Designing a nanobody against the toxin RelE

How can one binder suit a surface where greasy and charged side chains lie side by side? This mostly helical site on RelE, an addiction module toxin from Pseudomonadota, mixes leucines, isoleucines and aromatic rings with several acids and a lysine.

Target sequence: MLCVLDCWSGCVQLKIEWSETALQNLDEIIGYIFEANPTAALSMIDLVKDAAQNLAAMPYLGRIGRCSGTRELIVHPNYIIVYKVNIYSIVIVNVLHTRQLYPTI

Starting nanobody: QLQLVESGGGLVQPGGSLRLSCEASGFTFGTSYMYWYRQAPGKQRELVAFIFITGKTFYADSVKGRFTISRDNAKNTVYLQMNSLRPEDTAIYYCVTSPLEGPDRPDYWGKGTPVTVSS

A model of the two together, with the target as the first chain:
Amino acid sequence: MLCVLDCWSGCVQLKIEWSETALQNLDEIIGYIFEANPTAALSMIDLVKDAAQNLAAMPYLGRIGRCSGTRELIVHPNYIIVYKVNIYSIVIVNVLHTRQLYPTI
Amino acid sequence: QLQLVESGGGLVQPGGSLRLSCEASGFTFGTSYMYWYRQAPGKQRELVAFIFITGKTFYADSVKGRFTISRDNAKNTVYLQMNSLRPEDTAIYYCVTSPLEGPDRPDYWGKGTPVTVSS
């Protein structure tokens, strides 16, 4: 609680944590892109990094997710981050292709 | 601060082997993509090998079957085992990282370690 009392802007930036599922799915997505275009795969890694950084500063940027207790951020027309907002952290629980989110949830 | 320190380069005869090491610090190694680039004199940098967070690997066609990338998360180190070396493998080899928790911008590059394959 010292952070709440003593600083204003730094205390709103949350830690980013990655679930094992999110890491596995991200690696599958990047691996798929990598086989066709390594440059595009590296760029996708950068896009995902930038999106996670934005969530650390702006936790409610994503829309309310279809799974209970989650939010969704579109990071590319084809890819979405599914995450939870905790008191001190953002937990990225999945990275998915956007077509697979509709209409099943 | 982020650092990548390559070692293990040197002069070797064709058909020989070398193992490159890259020791990393200043970022979360376990959630970082790690890879090796090389640059021969007067040529563009090219991707050699890539290791994913889960341990999956990819190789350039020119080195597939001869080179092996691996990582040791306990030592914050990535390796490149280079076997059956050829003169065309002569280059400066760079360790490169793309951490998921990183400040921003492009990939972080080591200073490189030179490898010379000659008769």

All structures here are computed, and each outcome comes from comparing predicted interfaces, with nothing measured. Numbering is sequential along each chain and follows no antibody scheme. Each step makes substitutions in the reference, the best nanobody so far.

Q: What does L100D do in the binder's CDR3 loop?

A: Predicted binding is much weaker. L100 rests against target W18 and L26, a nonpolar patch that probably suits a short, charged aspartate poorly. The variant cannot be placed reliably, so its contacts are unknown.

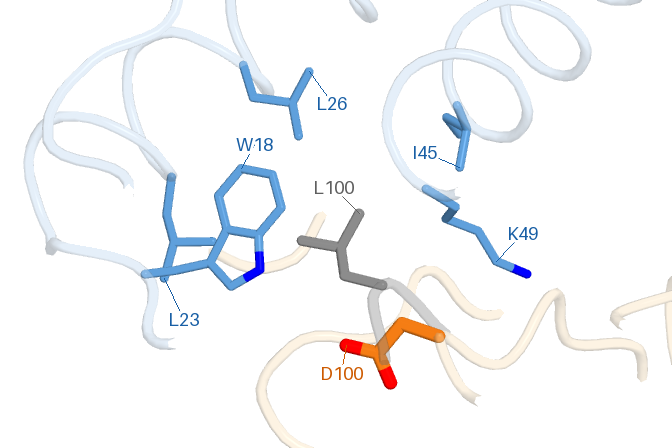
L100D laid onto the reference pose, with the old side chain gray, the new one orange, and target residues including W18 and L26 blue. In every panel, a dashed line is a polar contact in that particular model; only those that persist from model to model count as bonds in the text.

Q: What about L100V with its neighbour E101R?

A: Predicted affinity is lower. Valine touches target W18, L23 and L26. E101 only grazes target I16, whereas arginine hydrogen-bonds to the target's W18 backbone and forms a salt bridge with its E20. These added contacts do not explain the decline.

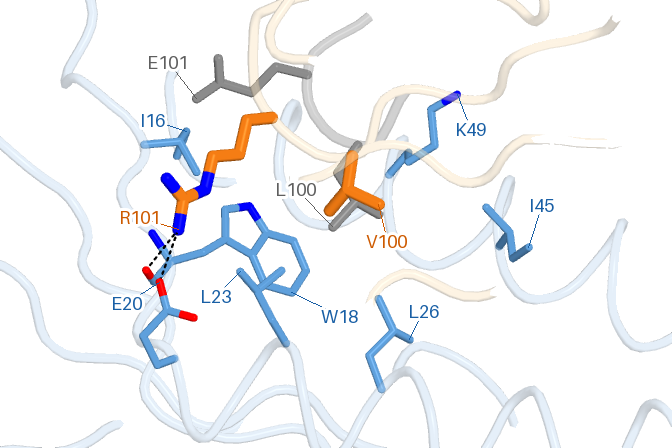
L100V and E101R near target W18, E20 and L26.

Q: How does F52K in CDR2 fare together with L100E?

A: The pair greatly weakens predicted binding, and no dependable pose emerges. In the reference, F52 covers target D27, I30, G31 and F34. Both substitutions put a charge in place of a hydrophobic contact, and their effects cannot be separated here.

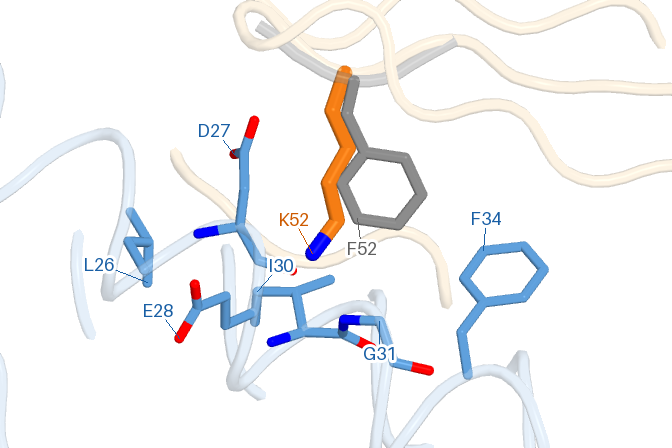
F52K laid onto the reference pose beside target D27, I30, G31 and F34.

Q: And F52R alone?

A: Predicted binding is weaker. Arginine hydrogen-bonds to the backbone of target D27 but gives up the ring's contacts with I30 and F34, while binder Y33 loses its hydrogen bond to D27. The new bond apparently does not repay the disturbance.

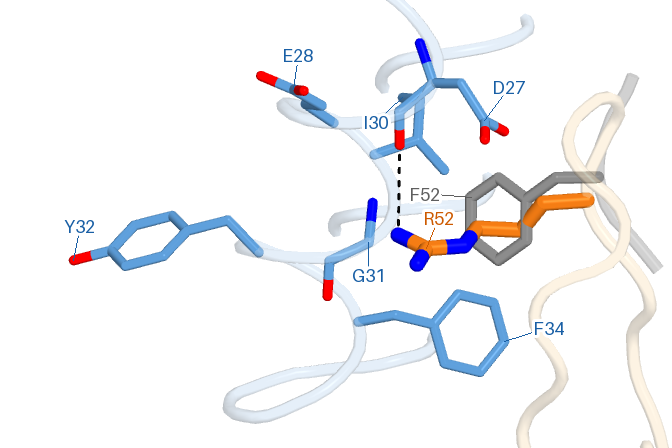
F52R with target D27, I30, G31 and F34.

Q: What happens with L100S?

A: Predicted affinity is far lower, and the model finds no trustworthy placement. Serine is uncharged, which suggests that losing leucine's nonpolar bulk against target W18 and L26 is costly in itself.

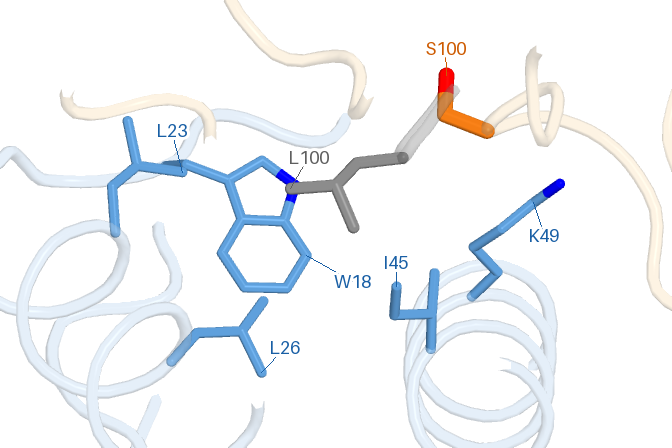
L100S laid onto the reference pose near target W18 and L26.

Q: What is the effect of I53L in CDR2?

A: Predicted binding is essentially unchanged, so I53 stays. Both isomers touch target L23 and hydrogen-bond through their backbone to target D27. Leucine's extra contact with D27 brings no evident benefit.

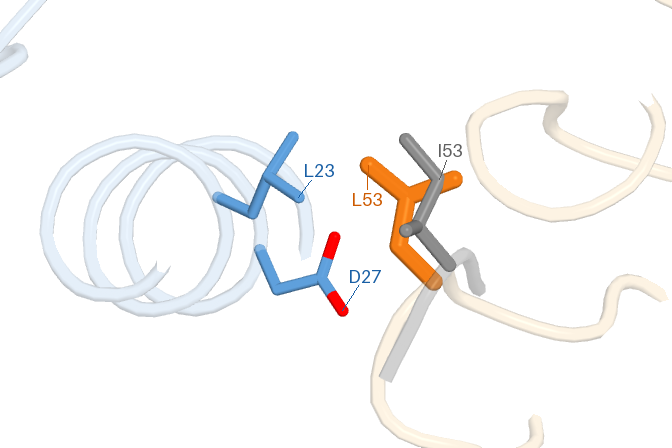
I53L beside target L23 and D27.

Q: What does D107N do in CDR3?

A: Predicted binding is stronger, and this variant becomes the reference. D107 sits near another negative charge, target D46. Asparagine is similar in size but neutral and only brushes target D46 and K49, so the gain probably comes from relieved repulsion.

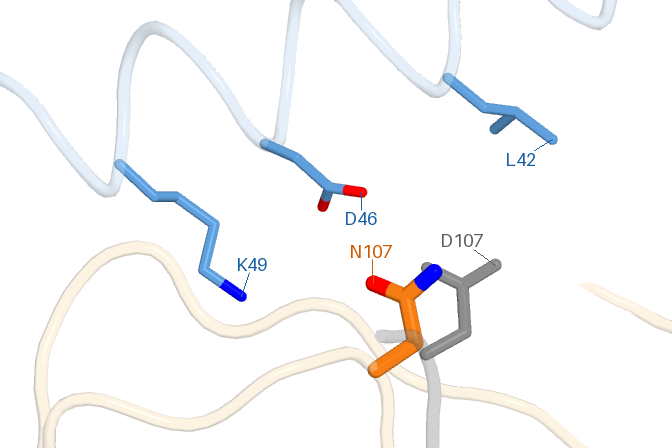
D107N near target D46 and K49.

Q: How about D104K in the same loop?

A: Predicted affinity stays about level, and D104 is retained. Lysine keeps the contact with target Q53 and removes a negative charge near target D50. Perhaps water already screens that repulsion, but the contacts do not settle why nothing is gained.

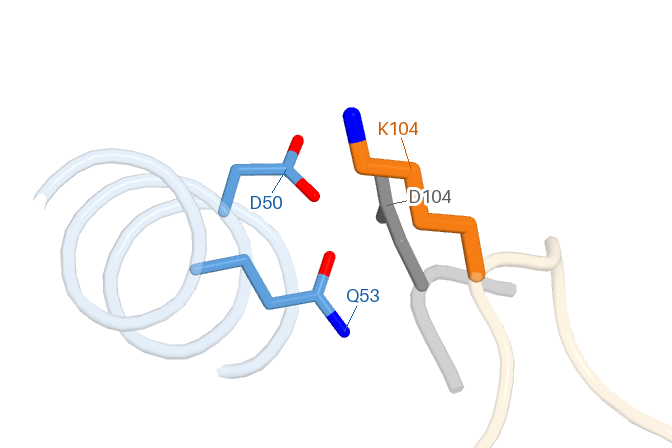
D104K with target D50 and Q53.

Q: What comes of pairing F52L and T54L in CDR2?

A: Predicted affinity is higher, and both join D107N in the reference. Of the ring's target contacts, L52 keeps only D27, but binder F50 now reaches target I30. L54 loses threonine's side-chain hydrogen bond to target D27 while preserving the backbone bond and the packing against Q24 and D27. The leucines may fit this helix better, though neither can be credited alone.

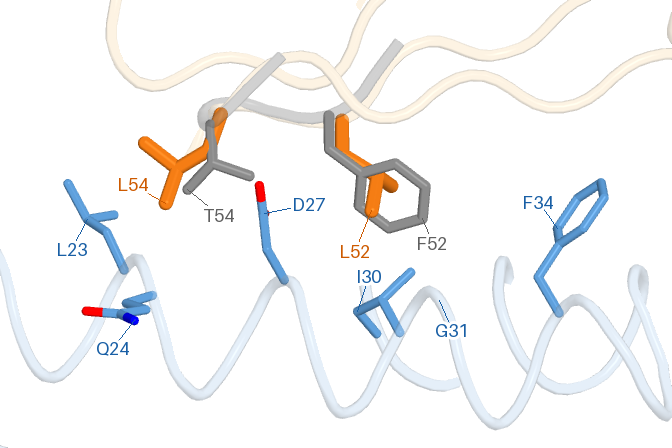
F52L and T54L beside target Q24, D27, I30 and F34.

Q: What does L100E do by itself?

A: It makes predicted binding much weaker. Glutamate forms a hydrogen bond to target W18 and a salt bridge with K49, but leucine's packing disappears, as do the backbone bonds from binder P99 and R105 to target K49. Polar contacts seem a poor exchange here.

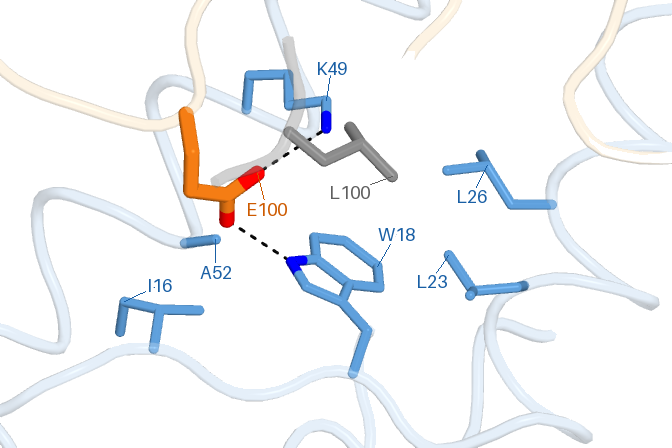
L100E near target W18, L26 and K49.

Q: And L100A?

A: Predicted affinity is far lower. Alanine makes a backbone hydrogen bond to target W18 but lacks leucine's packing against W18 and L26. The position appears to need reach as well as nonpolar character.

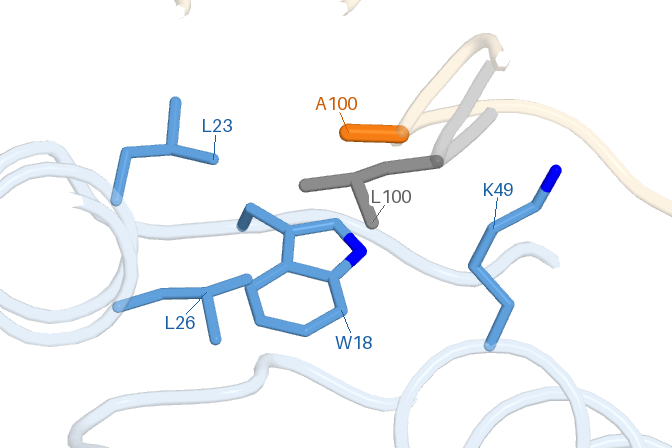
L100A with target W18 and L26.

Q: How does Y33V in CDR1 fare with P99A in CDR3?

A: Together they weaken predicted binding. Valine still touches target I45 but loses tyrosine's contact with L26 and hydrogen bond to D27. Alanine loses proline's backbone bond to target K49, perhaps because the loop loosens. Either substitution could be responsible.

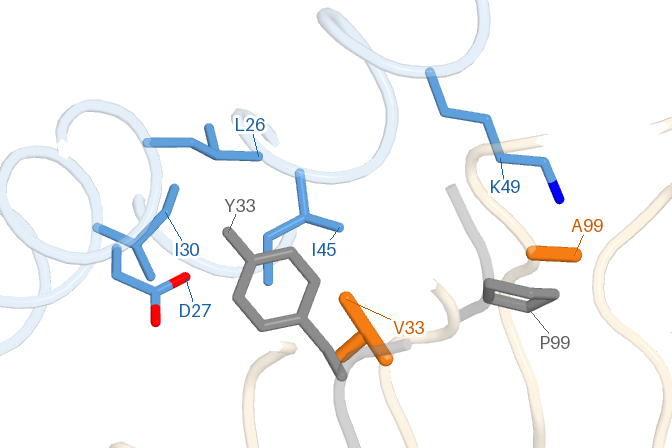
Y33V and P99A near target L26, D27, I45 and K49.

Q: What about L52V with L100D?

A: Predicted binding is much weaker, with no reliable pose to inspect. The replaced leucines meet target D27 and the W18 and L26 patch, respectively. Given its earlier result, L100D may account for the drop, leaving the effect of L52V unknown.

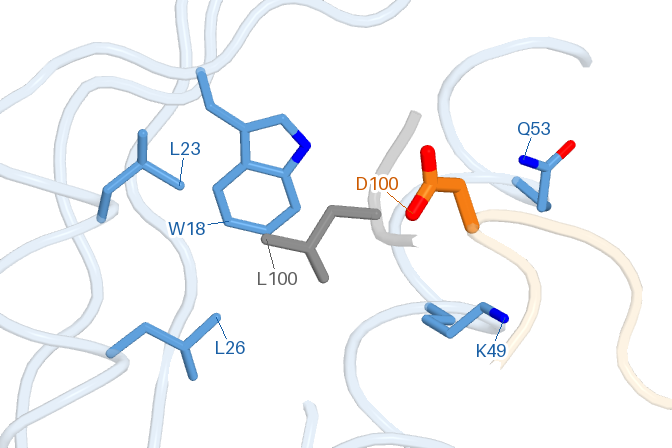
L100D laid onto the reference pose beside target W18 and L26.

Q: What happens when Y33L accompanies L54N?

A: The result is far lower predicted affinity. L33 keeps target I45 but loses L26 and the bond to D27. N54 adds a side-chain hydrogen bond to target D27 yet lets go of Q24, and binder I53 loses its backbone bond to D27. This again hints that tyrosine matters, without isolating it.

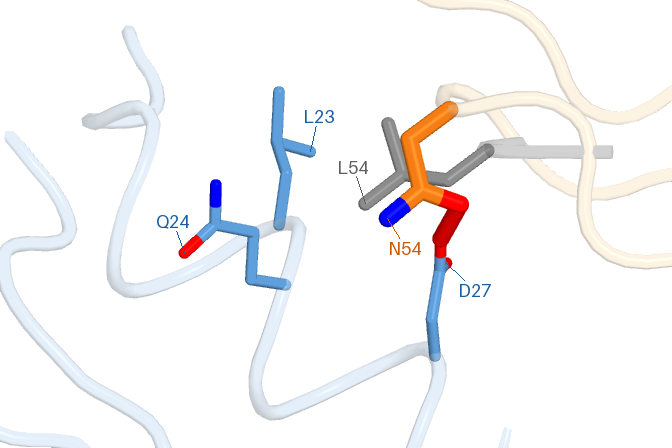
L54N with target L23, Q24 and D27.

Q: What is the effect of P99D?

A: Predicted affinity hardly moves, so proline stays. Aspartate preserves the hydrogen bond to target K49. That bond comes from the binder's backbone, which may be why such a different side chain is tolerated.

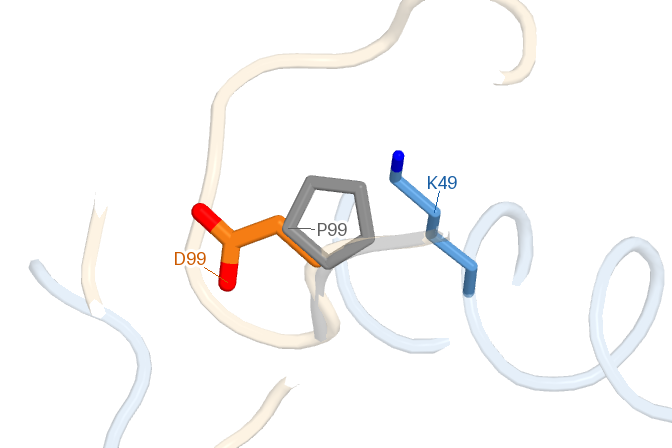
P99D beside target K49.

Q: How do S98F and D104Y fare together in CDR3?

A: Predicted binding is weaker. The original residues scarcely reach the target, whereas F98 lies against its I45, D46 and K49, and Y104 meets its Q53 and hydrogen-bonds to D50. Binder T31 loses contact with target L23. Covering charged groups with rings may carry a cost, but the contacts give no clear explanation.

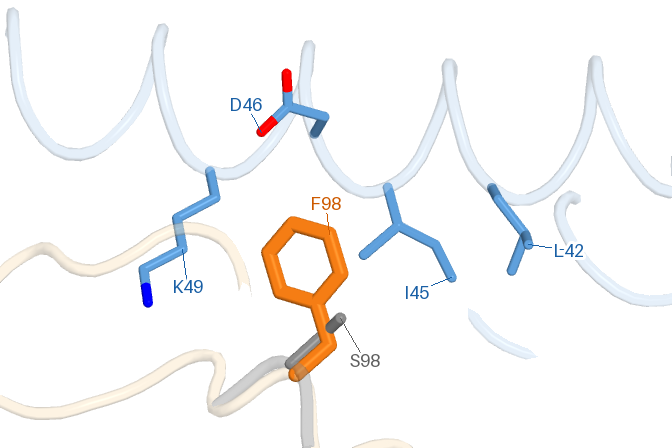
S98F near target I45, D46 and K49.

The best design overall carries F52L, T54L and D107N, and its predicted binding is much stronger than that of the starting nanobody.

Final sequence: QLQLVESGGGLVQPGGSLRLSCEASGFTFGTSYMYWYRQAPGKQRELVAFILILGKTFYADSVKGRFTISRDNAKNTVYLQMNSLRPEDTAIYYCVTSPLEGPDRPNYWGKGTPVTVSS

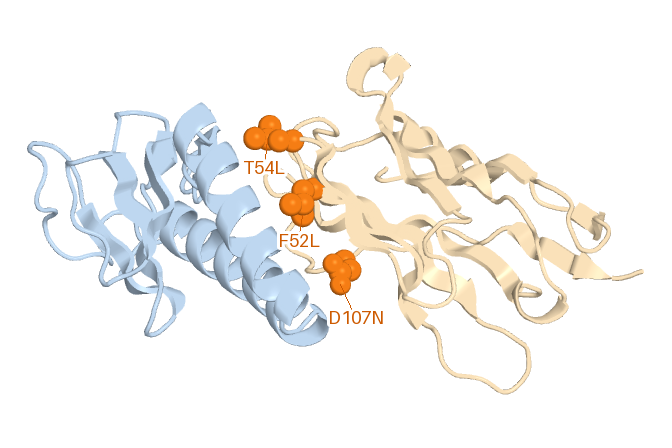
The final complex, with the target pale blue, the binder pale orange, and the side chains changed by F52L, T54L and D107N as orange spheres.

The predictions most clearly favor leucine at binder position 100, against target W18 and L26. Alanine, serine and either acid are very costly there. They also favor keeping binder Y33, which spans target L26, I45 and D27, although that evidence comes from paired substitutions.

In CDR2, the favored arrangement has leucines together at 52 and 54, isoleucine or leucine at 53, and backbone hydrogen bonds to target D27. Binder L47, F50 and F58, never varied here, cover target F34. In CDR3, neutral asparagine is preferred to aspartate at 107, near target D46, while position 99 accepts proline or aspartate with its backbone bonded to target K49. The predictions discourage arginine at 52, the aromatic pair at 98 and 104, and trading the hydrophobic packing at 100 for polar contacts.